Designing a minibinder against a Planctomycetia sigma factor domain protein

The target was an RNA polymerase sigma factor 70 region 4 type 2 domain-containing protein from Planctomycetia, and the site was a helical surface mixing hydrophobic and charged side chains.

Target sequence: MLTNEQRQRFGAWVAAVGPRAVAYARSLVHDESRADDVVQECFYRLLRRADAYDLERDGVKILFKAISNLCINQATREKALLSLNSAPQADGEPVPIADPVALRPEQILQHRELEQAIRDALQVLSPLQRAAIELRALGMSKEEIGDALGVSATNAGVLVHRGRQALARELESLRSVADFDEKV

Starting 67-residue minibinder: QDFDEALEDFQEKLSEISSPDEYFDAVIALLTLYLSNFSRNSSGEVKRRFYKLLLELIDEALERERR

Predicted structure:
């Protein structure tokens, strides 16, 4: 049974990590209502076992592992892995919005479009690539990422590596937008 | 929770980065933070501060990618 202090600490933690958890789940499933339900279910599971782990130290990893397990099924993992293996240029495969034109007029003229530029850059990543990179950013090892995403540690490493390469090409574009916005 | 407060919290946690490989992870976390529900009517100054931090992290991430 949680004390009142423990309940308040859990609620504050939920408020702090919740937006990131929802964004992560929504990147894995296209049904926003289902993604939101998954996150709420995961918080409920963590609350019921809050005395079994260190919330501040381990809670974020446990939460994101649970979200990953609920959002990703075997068919989704198999499809994403086939895309990685069959197209060594997955980063070269055109996202319809990822216009190969390096210079877009609205980006040059409208520096306040940063949010859209960030969304475009992240759309270069497949859902599993983005998930693998986000889990890596949380400090997960390749083994932990593989367990969370239902792929091998080797494939988790490939997802991270290819995702980093794809995003690195887009970071130059983001940098150009940022430099132009800095001019008075 | 507005974006300015979230950005300050993020910067505080960046002081814990000690590994070159963590800079790319930090770029992703920063971009995700910006796209979460914190990107409301932030001031131009807050957005410029975000830009500068993003550029620093991108430069570190790209340098580490080349090794």
């Amino acid at each position: 049974m949680l004390t009142n202090e423990q309940r308040q600490r859990f609620g504050a933690w939920v408020a702090a990590v919740g937006p990131r958890a929802v964004a992560y789940a929504r990147s894995l499933v296209h049904d926003e209502s289902r993604a939101d339900d998954v996150v709420q279910e995961c918080f409920y599971r963590l609350l019921r076992r809050a005395d079994a782990y260190d919330l501040e130290r381990d809670g974020v990893k446990i939460l994101f592992k649970a979200i990953s397990n609920l959002c990703i099924n075997q068919a989704t993992r198999e499809k994403a892995l086939l895309s990685l293996n069959s197209a060594p240029q997955a980063d070269g495969e055109p996202v319809p919005i990822a216009d190969p034109v390096a210079l877009r007029p609205e980006q040059i003229l409208q520096h306040r479009e940063l949010e859209q530029a960030i969304r475009d850059a992240l759309q270069v990543l497949s859902p599993l690539q983005r998930a693998a990179i986000e889990l890596r950013a949380l400090g997960m090892s390749k083994e932990e990422i593989g367990d969370a995403l239902g792929v091998s540690a080797t494939n988790a490493g490939v997802l991270v590596h290819r995702g980093r390469q794809a995003l690195a090409r887009e970071l130059e574009s983001l940098r150009s937008v940022a430099d132009f916005d800095e001019k008075v | 929770q507005d974006f300015d407060e979230a950005l300050e919290d993020f910067q505080e946690k960046l002081s814990e980065i000690s590994s070159p490989d963590e800079y790319f992870d930090a770029v992703i976390a920063l971009l995700t933070l910006y796209l979460s529900n914190f990107s409301r009517n932030s001031s131009g100054e807050v957005k410029r501060r975000f830009y500068k931090l993003l550029l620093e992290l991108i430069d570190e991430a790209l340098e580490r990618e080349r090794r």

The binder's second and third helices lay across target Leu114, Ile118, Leu167, Leu171 and Leu174, with target Arg20, Arg136, Arg164 and Arg175 nearby. Structures and changes in binding were all computed, not measured. Each variant was made from the best design so far, called the reference, and compared with it.

1. D25E and T32P changed the second helix, where Asp25 had touched target Ala137 and formed a salt bridge with Arg136, and Thr32 had grazed target Arg20 and Glu134. This form was predicted to grip the target less tightly and was dropped. It could not be placed reliably. Proline disrupting the helix was a plausible cause, though the longer acid may have contributed.

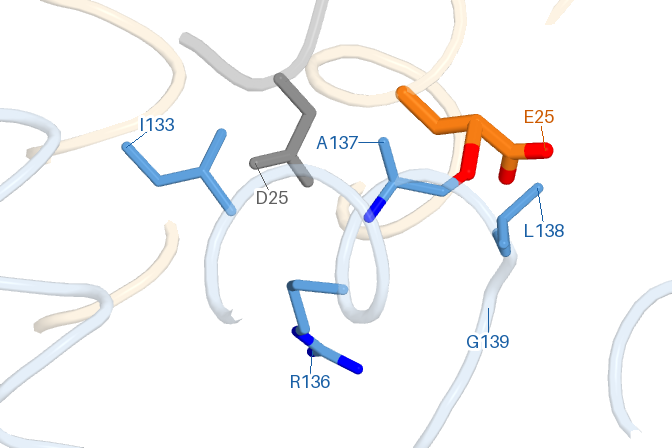
D25E is shown near target Arg136 and Ala137, with the old side chain gray, the new one orange and target residues blue. Each close-up shows one of several predicted models, with close polar atoms joined by dashes; the text counts only contacts that most of the models share.

2. T32R and D59W replaced the lightly engaged Thr32 and the third helix's Asp59, a salt-bridge partner of target Arg175. Put simply, the pair was predicted to make the binder stick less tightly, so it was discarded. No dependable complex emerged. Losing a charge pair or bringing a positive charge near target Arg20 could each have hurt.

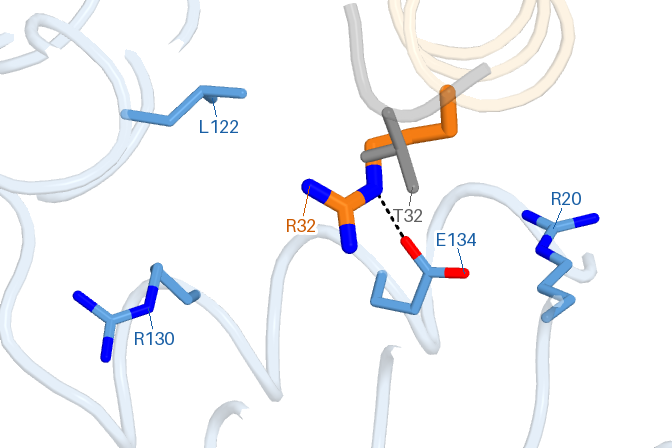
T32R is shown with target Arg20, Leu122, Arg130 and Glu134.

3. Y51L and K52D altered the third helix, where Tyr51 had rested against target Leu114 and Ala178 and Lys52 had no lasting partner. Relative to the reference, this made an equivalent binder in the predictions, and it was not adopted. Leu51 kept both contacts and reached target Asp181, while Asp52 stayed unengaged, suggesting that position 51 did not need a ring.

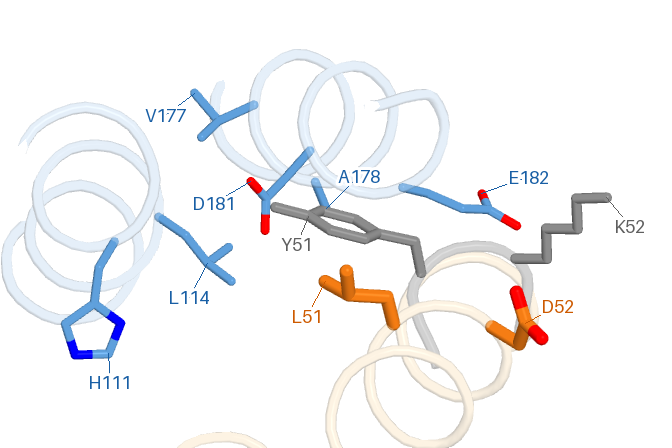
Y51L and K52D are shown with target Leu114, Ala178 and Asp181.

4. K52R and L62Y changed the unengaged Lys52 and, further along the helix, Leu62, which had met target Ala168 and Glu172. Predicted engagement of the target waned, and the reference stood. The geometry was uncertain, but a bulky tyrosine at the interface seemed a likelier cause than a conservative swap away from it.

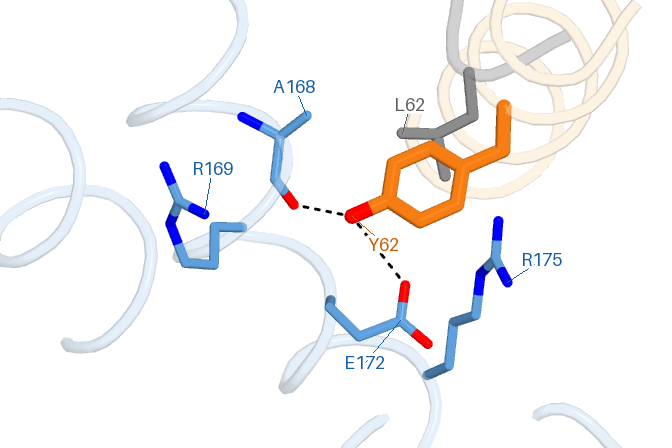
L62Y is shown beside target Ala168 and Glu172.

5. T32R and L35T changed Thr32, near target Arg20, and Leu35, which had leaned on target Ile118 and Arg119. Computed binding was worse than that of the reference, which was retained. No trustworthy arrangement was found. Threonine offers less hydrophobic surface and suits helices less than leucine, but Arg32 was again a suspect.

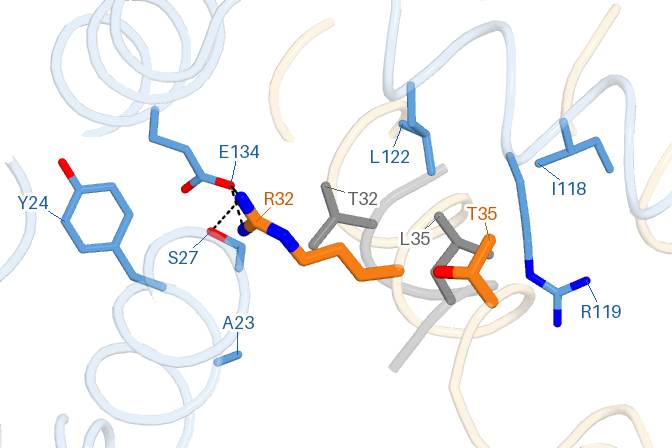
T32R and L35T are shown with target Ile118, Arg119, Leu122 and Glu134.

6. Y34V and Y51F replaced two tyrosines: Tyr34 had covered target Leu114, Glu115 and Ile118, and Tyr51 had met target Leu114 and Ala178. The pair was predicted to hinder binding and was set aside. Its contacts could not be assigned. Since position 51 had tolerated leucine, shrinking residue 34 was the more probable cause.

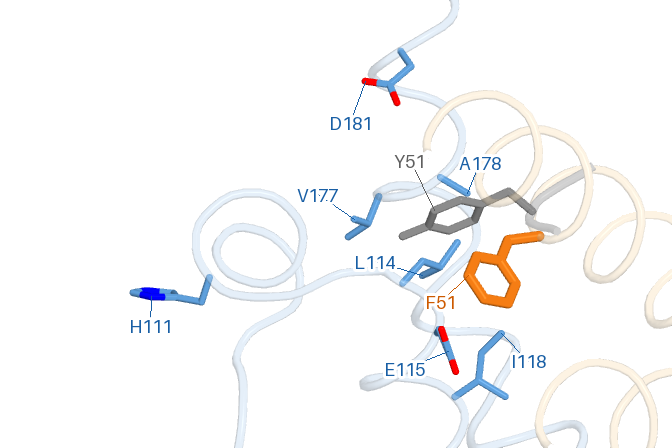
Y51F is shown among target Leu114, Val177 and Ala178.

7. L31W and L62V altered Leu31, which had nestled against target Ile118 and Leu174, and Leu62, next to target Ala168 and Glu172. This form was expected to grip less tightly and was not kept. Its placement was unresolved. Tryptophan may have crowded the middle of the interface, or valine may have weakened the third helix.

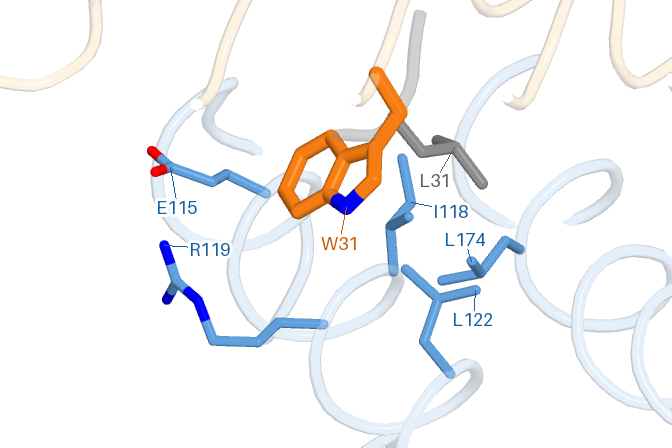
L31W is shown with target Ile118, Leu122 and Leu174.

8. F24W and L55F enlarged Phe24, which had contacted target Arg164 and Leu167, and Leu55, which had contacted target Arg175 and Ala178. The pair was predicted to make the binder stick far more tightly, and this became the reference. Trp24 lay against target Arg164, while Phe55 met target Leu171, Leu174 and Arg175. Binder Asp21 gained a salt bridge to target Arg164, and binder Glu65 a hydrogen bond to target Gln165. Target Leu167 traded binder Ile28 for Leu31, and binder Val27 lost target Leu171. Tryptophan stacks well with arginine, and phenylalanine could cover the leucine patch better, so either substitution may have driven the gain.

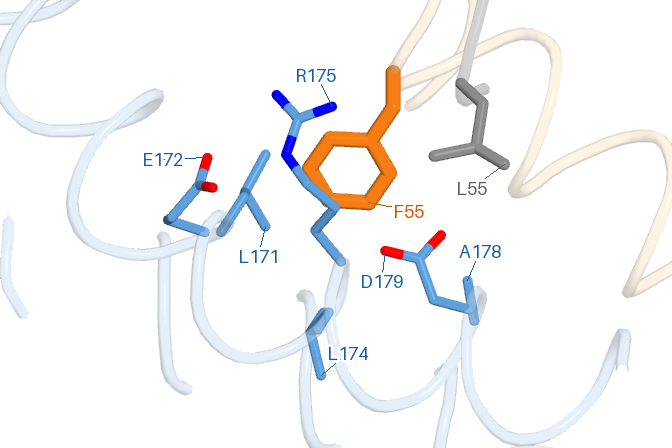
L55F is shown with target Leu171, Leu174 and Arg175.

9. W24D and I28M replaced Trp24, a neighbour of target Arg164, and Ile28, which had sat against target Ile133, Glu134 and Ala137. Relative to the reference, this made a far poorer binder in the predictions, and it was rejected. No credible complex was obtained. Any attraction between aspartate and arginine apparently failed to make up for losing the ring, the branched isoleucine, or both.

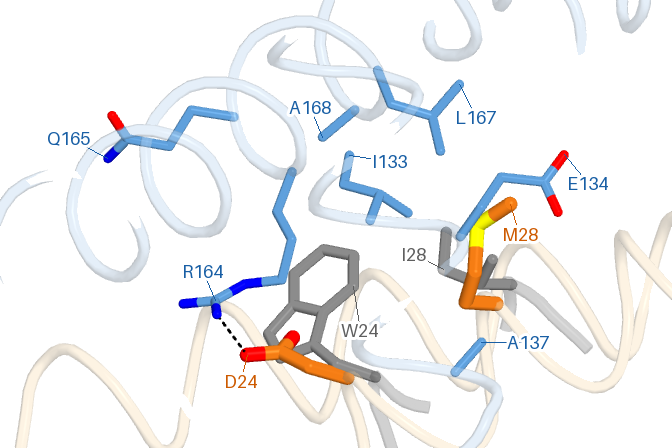
W24D and I28M are shown with target Ile133, Glu134, Ala137 and Arg164.

10. T32M and S36T changed successive turns of the second helix, where Thr32 now contacted target Arg20 and Ser36 only brushed it. Modelled engagement intensified, and both were carried forward. Met32 stayed against target Arg20, Thr36 settled against target Pro19 and Arg20, and binder Arg48 gained contact with target Asp181. The added nonpolar surface probably suited the proline ring and the arginine's aliphatic stem, though neither substitution was tested alone.

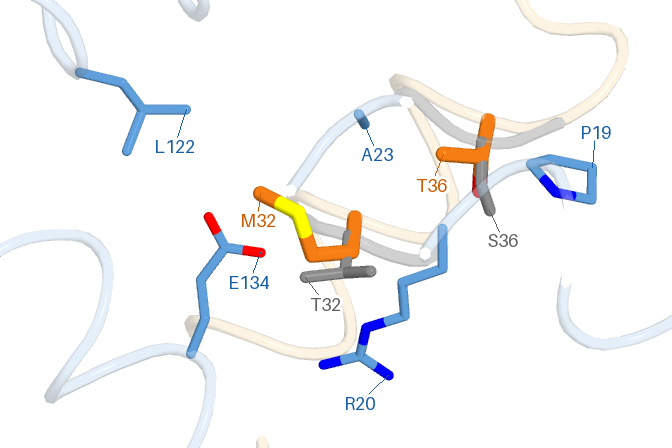
T32M and S36T are shown with target Pro19, Arg20 and Ala23.

11. A29N changed a second-helix alanine that had no consistent target contact. Predicted binding was better than that of the reference, which this variant replaced. Asn29 hydrogen-bonded to target Arg20 and to the backbone of target Ala137, also resting against that alanine. The gain likely came from an amide's ability to both accept and donate hydrogen bonds.

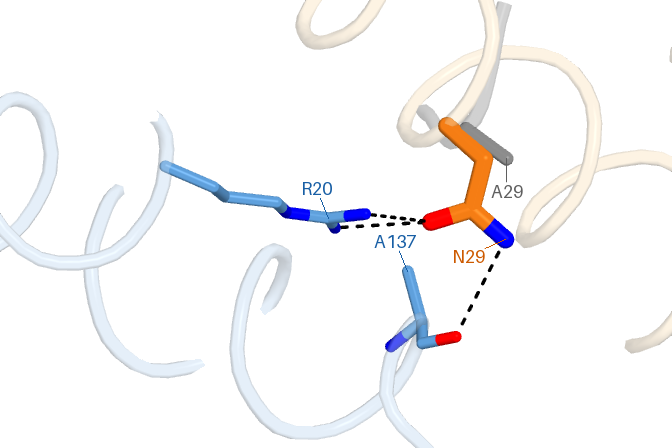
A29N is shown with target Arg20 and Ala137.

12. D21E and F55D altered Asp21, salt-bridged to target Arg164, and Phe55, which had covered target Leu171, Leu174 and Arg175. The combination was computed to hinder binding and was dropped. Glu21 paired with target Arg136 and Arg164, and Asp55 with target Arg175, but residue 55 lost both leucines and binder Tyr51 lost target Ala178. The extra salt bridges seemingly could not repay the lost hydrophobic burial.

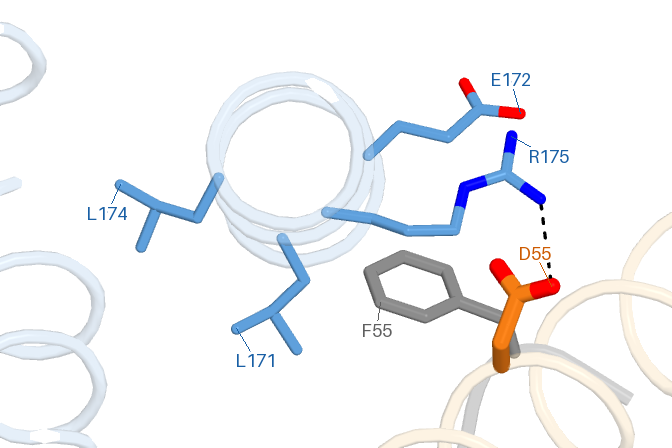
F55D is shown with target Leu171, Glu172, Leu174 and Arg175.

13. S42A changed a loop serine with no regular partner on the target. This form was predicted to grip about as tightly, so the reference stayed. Ala42 was likewise unengaged, which probably explained the indifference.

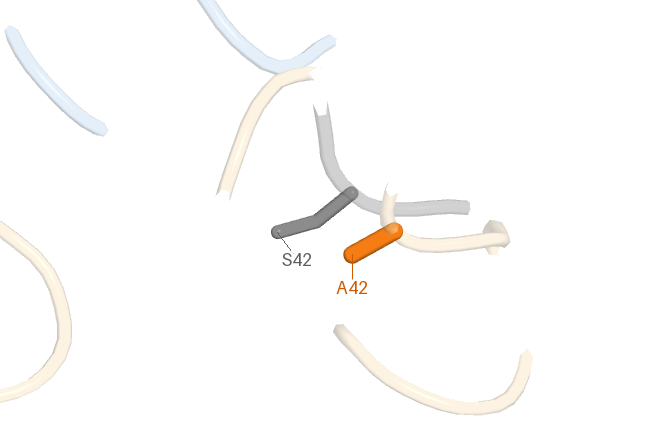
S42A is shown with no target residue close enough to draw.

14. N29V and L31M replaced Asn29, hydrogen-bonded to target Arg20 and Ala137, and Leu31, which had touched target Ile118, Leu167 and Leu171. The binder was expected to stick less tightly, and neither was kept. Val29 only skimmed the former partners, and binder Thr36 lost target Arg20. Met31 kept the leucine's contacts and, like binder Met32, reached target Leu122, while binder Lys47 met target His111. The missing hydrogen bonds probably outweighed these additions.

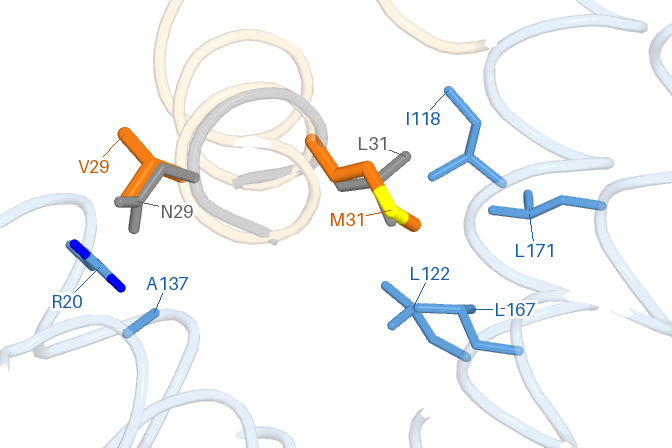
N29V and L31M are shown with target Arg20, Ile118, Leu122 and Ala137.

15. D21R and R48H changed two salt-bridging residues: Asp21 had paired with target Arg164, and Arg48 with target Asp181. Relative to the reference, this made a poorer predicted binder, and it was discarded. Arg21 sat close to target Arg136, and His48 hardly reached target Asp181 and Glu182. Repulsion and lost charge pairs likely cost more than was gained from a new backbone hydrogen bond between binder Leu35 and target Arg119.

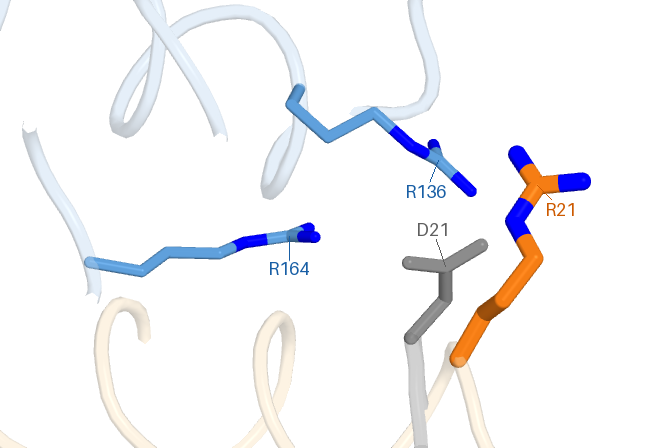
D21R is shown with target Arg136 and Arg164.

16. Y34W and Y51L replaced Tyr34, against target Leu114, Glu115 and Ile118, and Tyr51, against target Leu114, Val177 and Ala178. Computed engagement persisted essentially unchanged, and the reference was retained. Trp34 gave up target Glu115, Leu51 added target Leu174, and binder Phe55 added target Glu172. Both replacements presumably preserved enough hydrophobic cover.

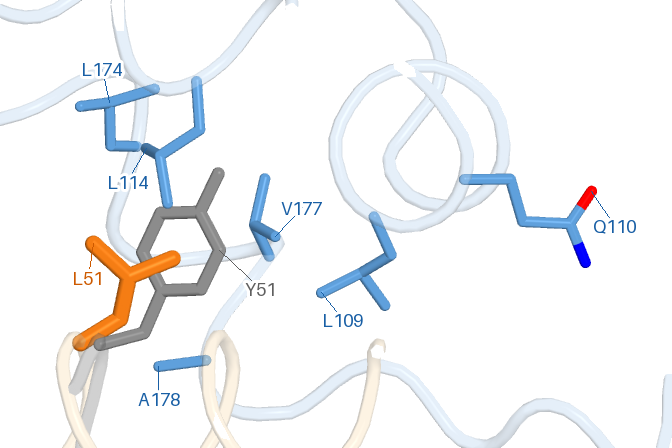
Y51L is shown with target Leu114, Leu174, Val177 and Ala178.

The best design was variant 11, carrying F24W, A29N, T32M, S36T and L55F. It was predicted to bind far better than the start, with a confidently modelled interface.

Final sequence: QDFDEALEDFQEKLSEISSPDEYWDAVINLLMLYLTNFSRNSSGEVKRRFYKLLFELIDEALERERR

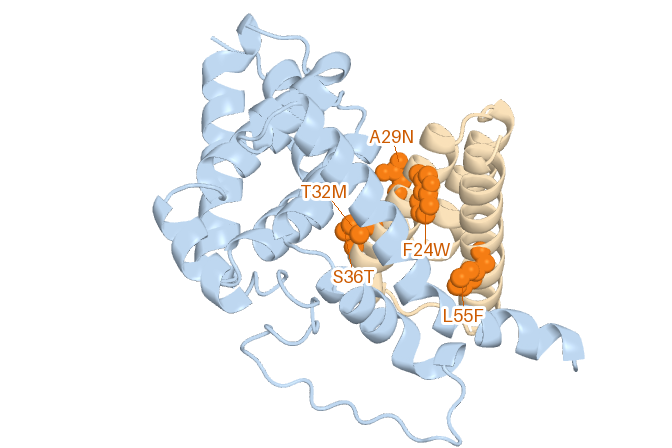
The final complex is shown with the target pale blue, the binder pale orange and side chains that differ from the start as orange spheres.

The predictions favored a hydrophobic centre, with binder Leu31, Tyr34, Leu35, Phe50 and Tyr51 covering the region around target Leu114 and Ile118, and binder Ile28 against target Ile133. Positions 34 and 51 accepted tryptophan and leucine together. The largest gain came from a pair of aromatics, binder Trp24 on target Arg164 and binder Phe55 on target Leu171 and Leu174. Near target Arg20, the preferred binder residues were a hydrogen-bonding Asn29, the only gain traced to one substitution, and the Met32 and Thr36 pair.

Around that centre, the predictions favored complementary charges: acids at binder positions 21, 25 and 59 facing target arginines, and binder Arg48 facing target Asp181. They disfavored variants with aspartate at binder position 24 or 55, valine at 29, tryptophan at 31, smaller residues at 34 or 35, arginine at 21 or 32, tyrosine or valine at 62, or proline within the second helix. Each of those came with a second substitution, so the individual cautions remained inferences.